# Shaping a minibinder against a 3'-5' exonuclease

The target was a 3'-5' exonuclease, or possibly one domain of it, an enzyme that removes nucleotides from the 3' end of a nucleic acid strand.

Target sequence: MRKKIYSKFEKKDITDLPLVQFPGRIISIITAREAEKAVDYLLSSDILGVDTETKPSFRRGEQHQVCLLQVSNRDTCFLFRLHLTGITPAIKRLLEDTSVRKVGLSWHDDIRGLEAREQFVPGLFVDLQDIVPSLGVRDLSLQKLYANFFHLKISKRQRLSNWEAPFLSDKQKQYAAIDAWSCINLYEEIDRLKRTGDYDLVKVEEPETEPGCAPSATLDDKPNGASAKTTRKSRAKRATTAKRKSKPKEPKQTKKS

Starting binder, 94 residues: MSNKEKAKELQEKIMKEKGLTDDDLYVLARAAMANLEELLSPENREFFKEQKKKAKEIKKTYGLTNAEASFLGYVQALGGDYDPDEFDDDEDEE

In silico complex, binder last:
Amino acid sequence: MRKKIYSKFEKKDITDLPLVQFPGRIISIITAREAEKAVDYLLSSDILGVDTETKPSFRRGEQHQVCLLQVSNRDTCFLFRLHLTGITPAIKRLLEDTSVRKVGLSWHDDIRGLEAREQFVPGLFVDLQDIVPSLGVRDLSLQKLYANFFHLKISKRQRLSNWEAPFLSDKQKQYAAIDAWSCINLYEEIDRLKRTGDYDLVKVEEPETEPGCAPSATLDDKPNGASAKTTRKSRAKRATTAKRKSKPKEPKQTKKS
Amino acid sequence: MSNKEKAKELQEKIMKEKGLTDDDLYVLARAAMANLEELLSPENREFFKEQKKKAKEIKKTYGLTNAEASFLGYVQALGGDYDPDEFDDDEDEE
């Protein structure tokens, strides 16, 4: 049976998916000496997943620097607490390394955040957003991508938490590790699908773009960016209506089973 | 364009369309954070309670949907690190 992937995965279809969990070790790094050991271990890996976190801002004029750099191999995620160590020489060596691929999502934004702490020359990084479009997928978020490719849900419950807290909770650690580690899984599945072609793409029409008056399928003119074309109905748009509501939540009178 | 850039563009569009100020936006950001147990220390509790109350008035004043208010608050609190495709009325169920 061929794998189905969607040009856009609907958020409503994510709600009931099983939650993903990171099964590996999660290790916080709070000193430069710990960072040396962690980086040596990570650079012996075949591939790394990366992400960052910043404490949320809620006062005018308040800006926080990136305070957490997550770097995971397949079985261990290190949480480098940058507000405690800064970008140490070992961490800079990791960021500049060109021998091990490091995969992130929207990672160009994270690089800018890290550069606000210290300049470095980025090493061998892959941003998933640069490779996903080759499969026809338009989703931009980690949660939607993971649901699209794996039918599992990445929780977002910790995203507005205090990442500068003296100790991170188990829930914060899991969230942070999943965000980095999952990039490995996504990279490998995307690479596999690109190499094998073993998938069907289900196209979903954009809801806001009405094919206006533009003629349509023939593109005699160019490149405008907006293709105003009459699409044949993407029932997927209308399906949201059907899913919207019902509520399976049966009224109480159900019966039993 | 990155998720952050797209989210900020959508934030700016909604703010222009509805006429919100930057002060309104920070109130919405604080209200988005008010339900997080990690931020509800005793000294912060009253402050965030007042911000939730002010956010309700902002929604009424500008005619914001729940999805719009939640999106504006989250994007501001997260510095733009928010998927713009999550903008809809049911978004906070996680």
């Amino acid at each position: 049976m061929r794998k189905k992937i969607y040009s856009k995965f609907e958020k409503k279809d994510i709600t009931d998916l099983p939650l993903v969990q990171f099964p590996g070790r999660i290790i916080s790094i709070i000193t430069a000496r710990e960072a040396e050991k962690a980086v040596d271990y990570l650079l012996s890996s075949d591939i790394l997943g990366v992400d960052t976190e910043t404490k949320p801002s809620f006062r005018r004029g308040e800006q926080h620097q990136v305070c957490l750099l997550q770097v995971s191999n397949r079985d261990t995620c290190f949480l480098f607490r940058l507000h405690l160590t800064g970008i140490t020489p070992a961490i800079k060596r990791l960021l500049e390394d060109t021998s091990v691929r490091k995969v992130g999502l929207s990672w160009h934004d994270d690089i800018r955040g890290l550069e606000a702490r210290e300049q470095f020359v980025p090493g061998l990084f892959v941003d998933l957003q640069d490779i996903v479009p080759s499969l026809g997928v338009r989703d931009l978020s980690l949660q939607k991508l993971y649901a699209n490719f794996f039918h599992l849900k990445i929780s977002k419950r910790q995203r507005l938490s205090n990442w500068e807290a003296p100790f991170l909770s188990d829930k914060q650690k899991q969230y942070a590790a999943i965000d980095a580690w999952s990039c490995i899984n996504l990279y490998e599945e995307i690479d596999r699908l690109k190499r094998t072609g073993d998938y069907d793409l289900v196209k979903v029409e954009e809801p806001e773009t009405e094919p206006g008056c533009a003629p349509s399928a023939t593109l005699d003119d160019k490149p405008n960016g907006a293709s105003a074309k009459t699409t044949r109905k993407s029932r997927a748009k209308r399906a949201t209506t059907a899913k919207r509501k019902s509520k399976p939540k049966e009224p109480k009178q159900t019966k039993k089973s | 364009m990155s998720n952050k850039e797209k989210a900020k563009e959508l934030q700016e569009k909604i703010m222009k369309e509805k006429g919100l100020t930057d002060d309104d936006l920070y109130v919405l950001a604080r209200a988005a954070m008010a339900n997080l147990e990690e931020l509800l220390s005793p000294e912060n509790r009253e402050f965030f309670k007042e911000q939730k109350k002010k956010a309700k008035e902002i929604k009424k004043t500008y005619g914001l949907t729940n999805a719009e208010a939640s999106f504006l608050g989250y994007v501001q609190a997260l510095g733009g690190d928010y998927d713009p495709d999550e903008f809809d009325d049911d978004e906070d169920e996680e």

The site was built mostly from loops. One target loop carried P56, S57, F58, R59 and R60, and another carried K156, R159 and L160, so each offered nonpolar surface beside positive charge. Target D109, Q129, S141 and K144 provided further contact points.

All structures and binding outcomes here were computed, and none was checked by experiment. Each step made one mutation in the parent sequence, meaning the best design up to that point.

## Step 1: L78M

For binding to the target, L78M was predicted to be detrimental. L78, in the binder's fourth helix, had rested against target R159 and L160. With methionine there, no reliable binding arrangement emerged. Both side chains are hydrophobic, so the branched shape of leucine may have fitted better than a longer, more flexible chain. L78 was retained.

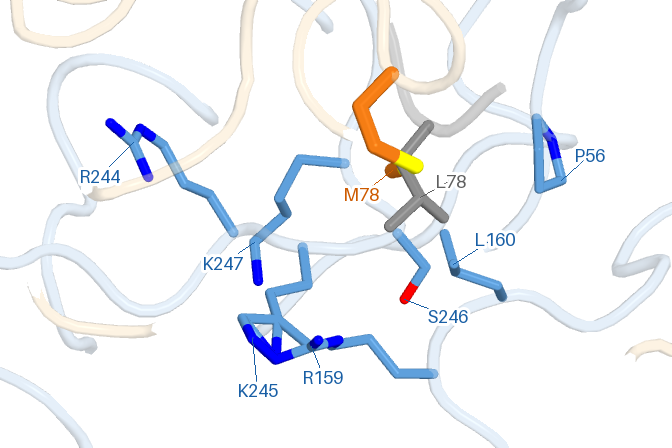
L78M near target P56, R159 and L160, with the old side chain in gray, the new one in orange and target residues in blue. These views use one predicted model apiece and draw its polar contacts as dashes; the text counts only contacts that most of the models share.

## Step 2: P84L

The predicted outcome of P84L for engagement of the target was an improvement. At this position in the binder's fifth helix, proline and leucine alike only grazed target L140. The binder shifted, however: its D83 gained a hydrogen bond to target Q129 and contact with L140, while its D89 met target K11. Removing the proline ring may have freed the backbone to place these neighbours better. P84L entered the parent sequence.

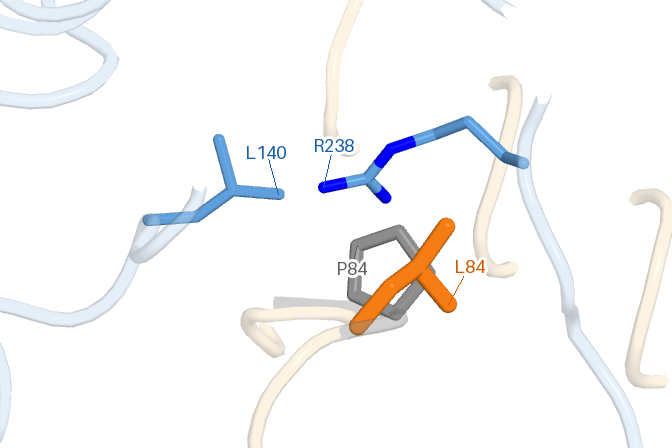
P84L near target L140 and R238, with the old binder superimposed on the new pose.

## Step 3: L84F

Under the L84F variant, interaction with the target was expected to be strongly disfavoured. The light contact between binder L84 and target L140 gave way to a complex that could not be modelled with confidence. So small a contact hardly explained the loss, though a rigid aromatic ring may have been difficult to accommodate. Leucine stayed.

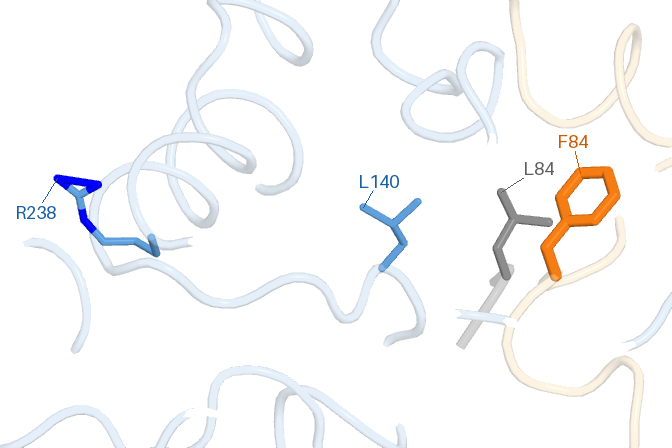
L84F with target L140 and R238.

## Step 4: T65V

Carrying T65V, the design was predicted to bind far more weakly than the parent sequence. T65 lay in a binder loop without lasting contact with the target, yet the variant had no dependable placement. Valine replaces the threonine hydroxyl with a methyl group, so one possible cause was a lost hydrogen bond within the binder. The mutation was discarded.

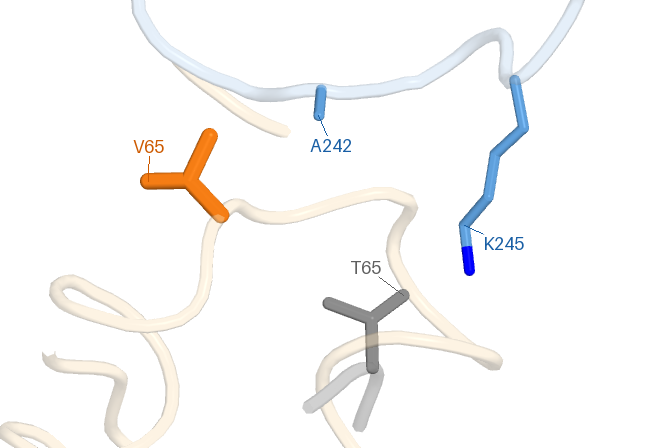
T65V overlaid on the earlier pose, near target A242 and K245.

## Step 5: A77L

A77L was detrimental to modelled binding. A77, in the binder's fourth helix, had shared a backbone-to-backbone hydrogen bond with target S57. Leucine instead lay against target F58 and L160, and the binder moved. Binder M33 lost target P56 and F58, and binder D89 lost a salt bridge to target K144. The larger side chain probably kept the two backbones apart, at a cost its new hydrophobic contacts did not repay. Alanine was kept.

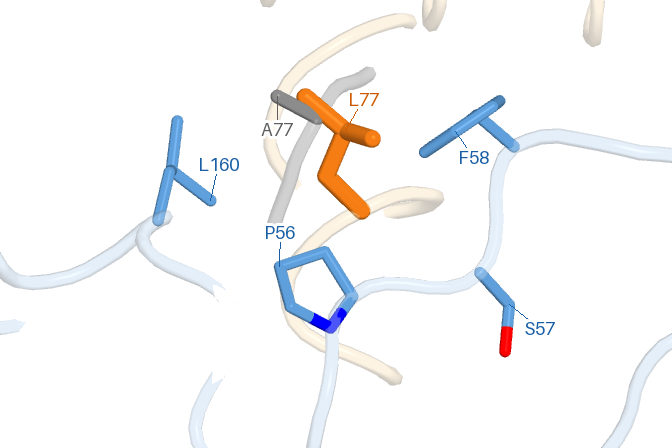
A77L among target P56, S57, F58 and L160.

## Step 6: Y82H

The computed outcome of Y82H was a large loss of engagement. Binder loop residue Y82 had only brushed target R159, but the histidine variant found no convincing position on the target. That contact explained little; the larger tyrosine ring may have helped to organise its own loop. The parent sequence was unchanged.

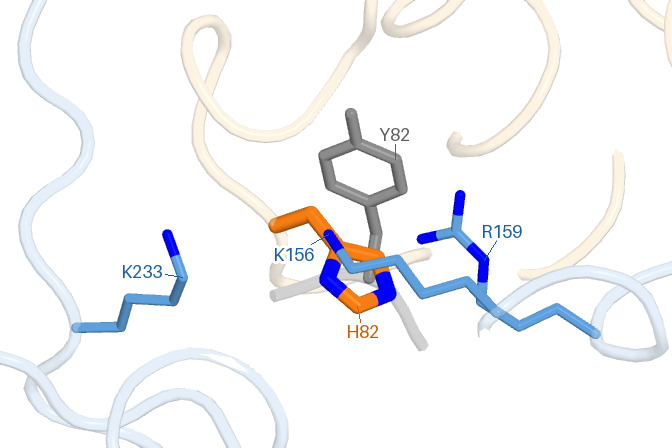
Y82H with target K156, R159 and K233.

## Step 7: Q76D

With Q76D, the predicted interaction was heavily disfavoured. Q76, in the binder's fourth helix, had made marginal contact with target S57, and aspartate left the binding arrangement uncertain. Aspartate is shorter, charged and less suited to helices, so it might have disturbed the segment presenting binder A77 and L78. Glutamine remained.

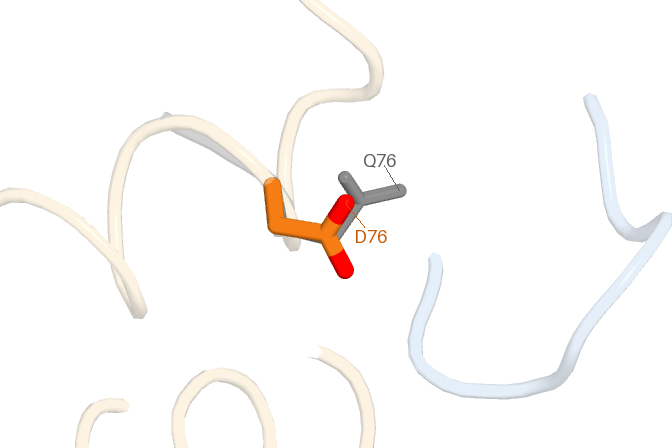
Q76D overlaid on the earlier pose, with no target residue near enough to draw.

## Step 8: E86R

The design carrying E86R was expected to be a much weaker binder than the parent sequence. E86, in the binder's fifth helix, had formed salt bridges with target K156 and R159. Arginine yielded no trustworthy complex, most plausibly because reversing the charge turned attraction to these basic residues into repulsion. E86 was retained.

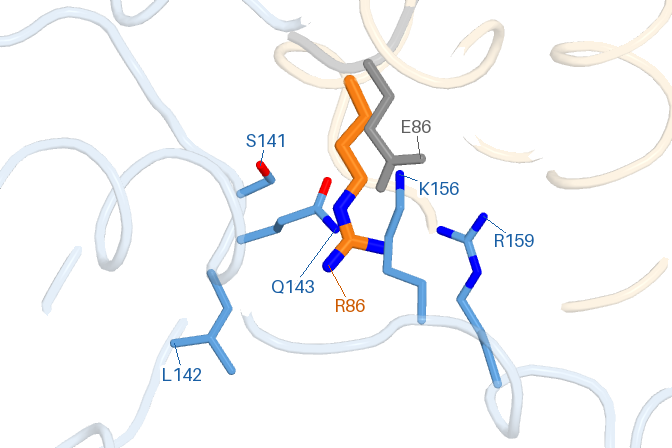
E86R overlaid on the earlier pose, near target S141, K156 and R159.

## Step 9: D83E

For predicted binding, D83E was roughly neutral. Although the pose shifted, this binder loop position kept its hydrogen bond to target Q129 and its packing against L140 and S141. The extra methylene group was apparently tolerated because the same carboxylate could still reach its partner. With no clear gain, D83 stayed.

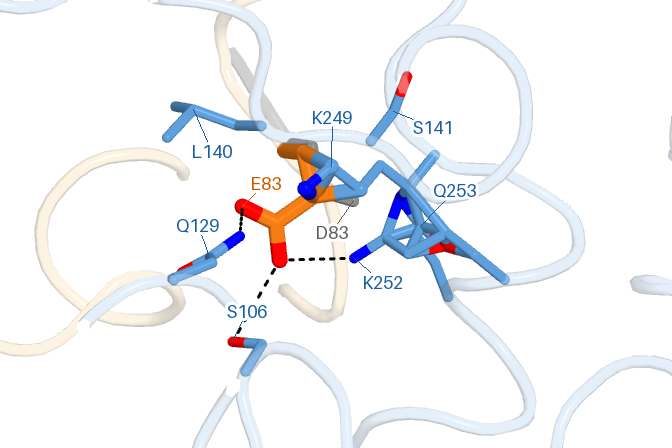
D83E near target Q129, L140 and S141, with the old binder superimposed on the new pose.

## Step 10: Y74F

The outcome of Y74F was a steep fall in predicted engagement. Y74, in the binder's fourth helix, had leaned on target R159 and L160, whereas the variant could not be placed reliably. Phenylalanine keeps the ring and lacks only the hydroxyl, which suggested that this group mattered, although the contacts revealed no target hydrogen bond for it. Tyrosine was kept.

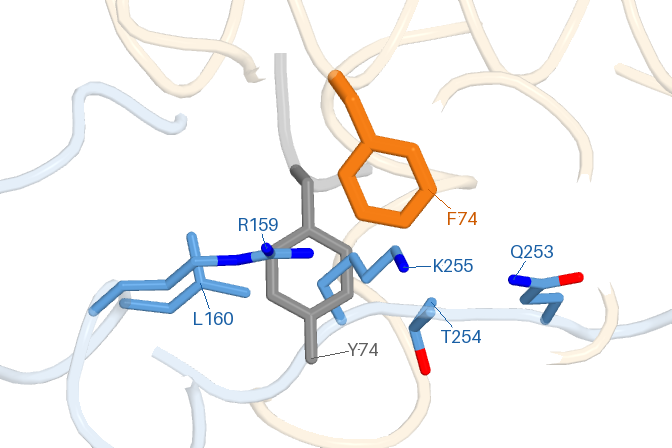
Y74F with target R159, L160 and Q253 to K255.

## Step 11: L78N

Under L78N, modelled interaction with the target was strongly disfavoured. Binder L78 had covered target R159 and L160, and asparagine left no well-defined complex. A short polar amide was probably a poor partner for leucine and the hydrocarbon stem of arginine. Together with step 1, this suggested a need for both hydrophobicity and shape. L78 again stayed.

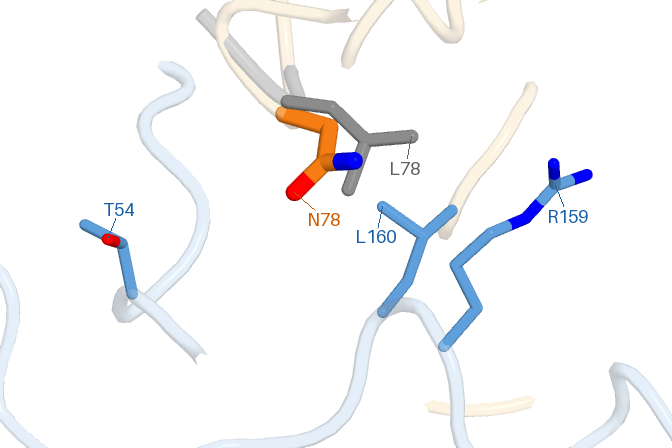
L78N overlaid on the earlier pose, near target T54, R159 and L160.

## Step 12: D22E

Carrying D22E, the design was predicted to bind more strongly than the parent sequence. D22, in the binder's second helix, had formed a salt bridge with target R60. Glutamate preserved that bridge and also packed against the arginine, presumably through its longer reach.

As the pose adjusted, binder A77 gained contact with target F58, while binder M33 left target P56 and binder D89 left target K11 and K144. Two of these losses had also occurred in step 5, so they were unlikely to explain that setback alone. D22E was carried forward.

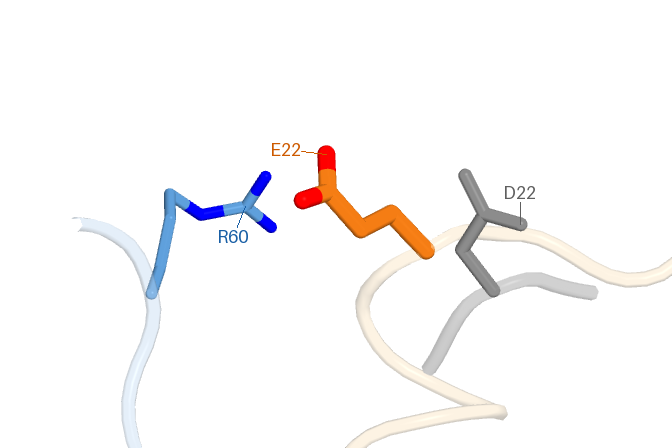
D22E beside target R60.

## Step 13: L25A

L25A was highly detrimental to computed binding. L25, in the binder's second helix, had no persistent target partner, yet alanine left the complex unresolved. The interface contacts offered no explanation. Shortening the side chain may have loosened the internal packing that supported this helix. Leucine remained.

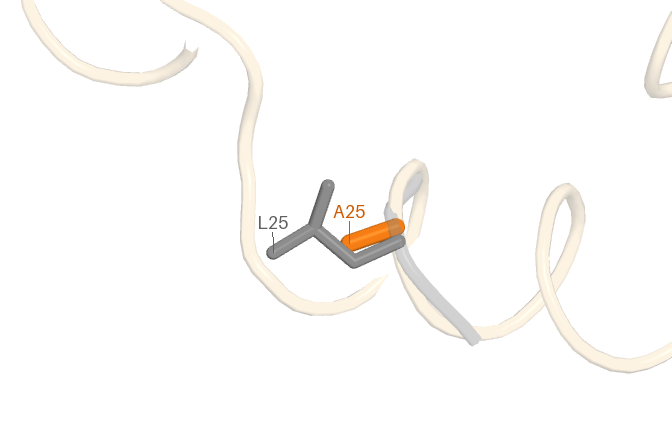
L25A overlaid on the earlier pose, with no target residue close enough to show.

## Step 14: L36N

The predicted outcome of L36N for engagement of the target was a large improvement. Binder loop residue L36 had packed against target L160, whereas asparagine only skimmed R157 and L160. The binder repositioned, and its Y26 gained a hydrogen bond to the backbone of target R59. Since local contact diminished, the benefit probably arose indirectly, perhaps through a more favourable loop conformation. L36N was kept.

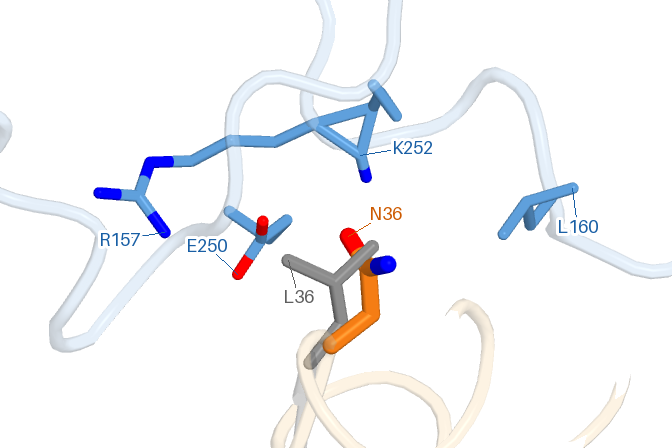
L36N near target R157 and L160, with the old binder superimposed on the new pose.

## The resulting design

The best design combined D22E+L36N+P84L. Its interface was modelled with confidence, and its predicted binding was far better than that of the starting binder.

Final sequence: MSNKEKAKELQEKIMKEKGLTEDDLYVLARAAMANNEELLSPENREFFKEQKKKAKEIKKTYGLTNAEASFLGYVQALGGDYDLDEFDDDEDEE

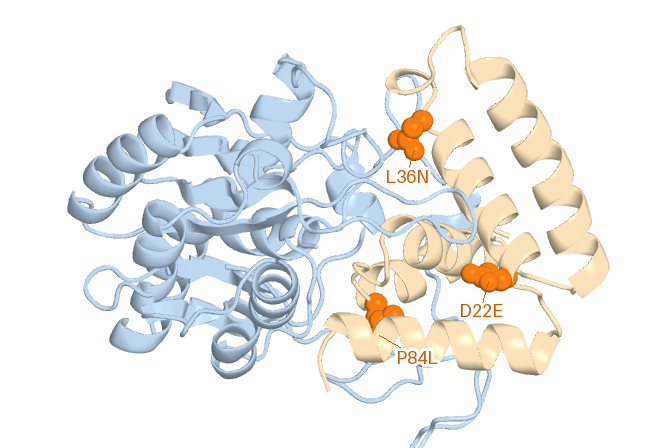
The whole final complex, with the target in pale blue, the binder in pale orange and the side chains of D22E+L36N+P84L as orange spheres.

## What this target wanted from a binder

The predictions favoured a binder that gripped both main target loops. Binder Y26, A29, R30, M33 and F48 surrounded target F58 with aromatic and aliphatic surface, although none was varied. Acidic binder residues 22 and 23 met target R60, with glutamate preferred to aspartate at 22, and a small residue at 77 suited backbone pairing with target S57.

Against target R159 and L160, the favoured binder residues were tyrosine at 74 and leucine at 78, while an acid at 86 complemented target K156 and R159. Either acid served at binder position 83. Asparagine at 36 and leucine at 84 were preferred despite little direct contact. The binder's N-terminal residues, also untested, added polar contacts with target D109, R112 and Q129.

The predictions argued against a positive charge at binder position 86, extra bulk at 77, phenylalanine at 84, and even conservative replacements at 74 and 78. They also favoured preserving binder L25, T65, Q76 and Y82, where scant contact with the target did not make a position safe to change.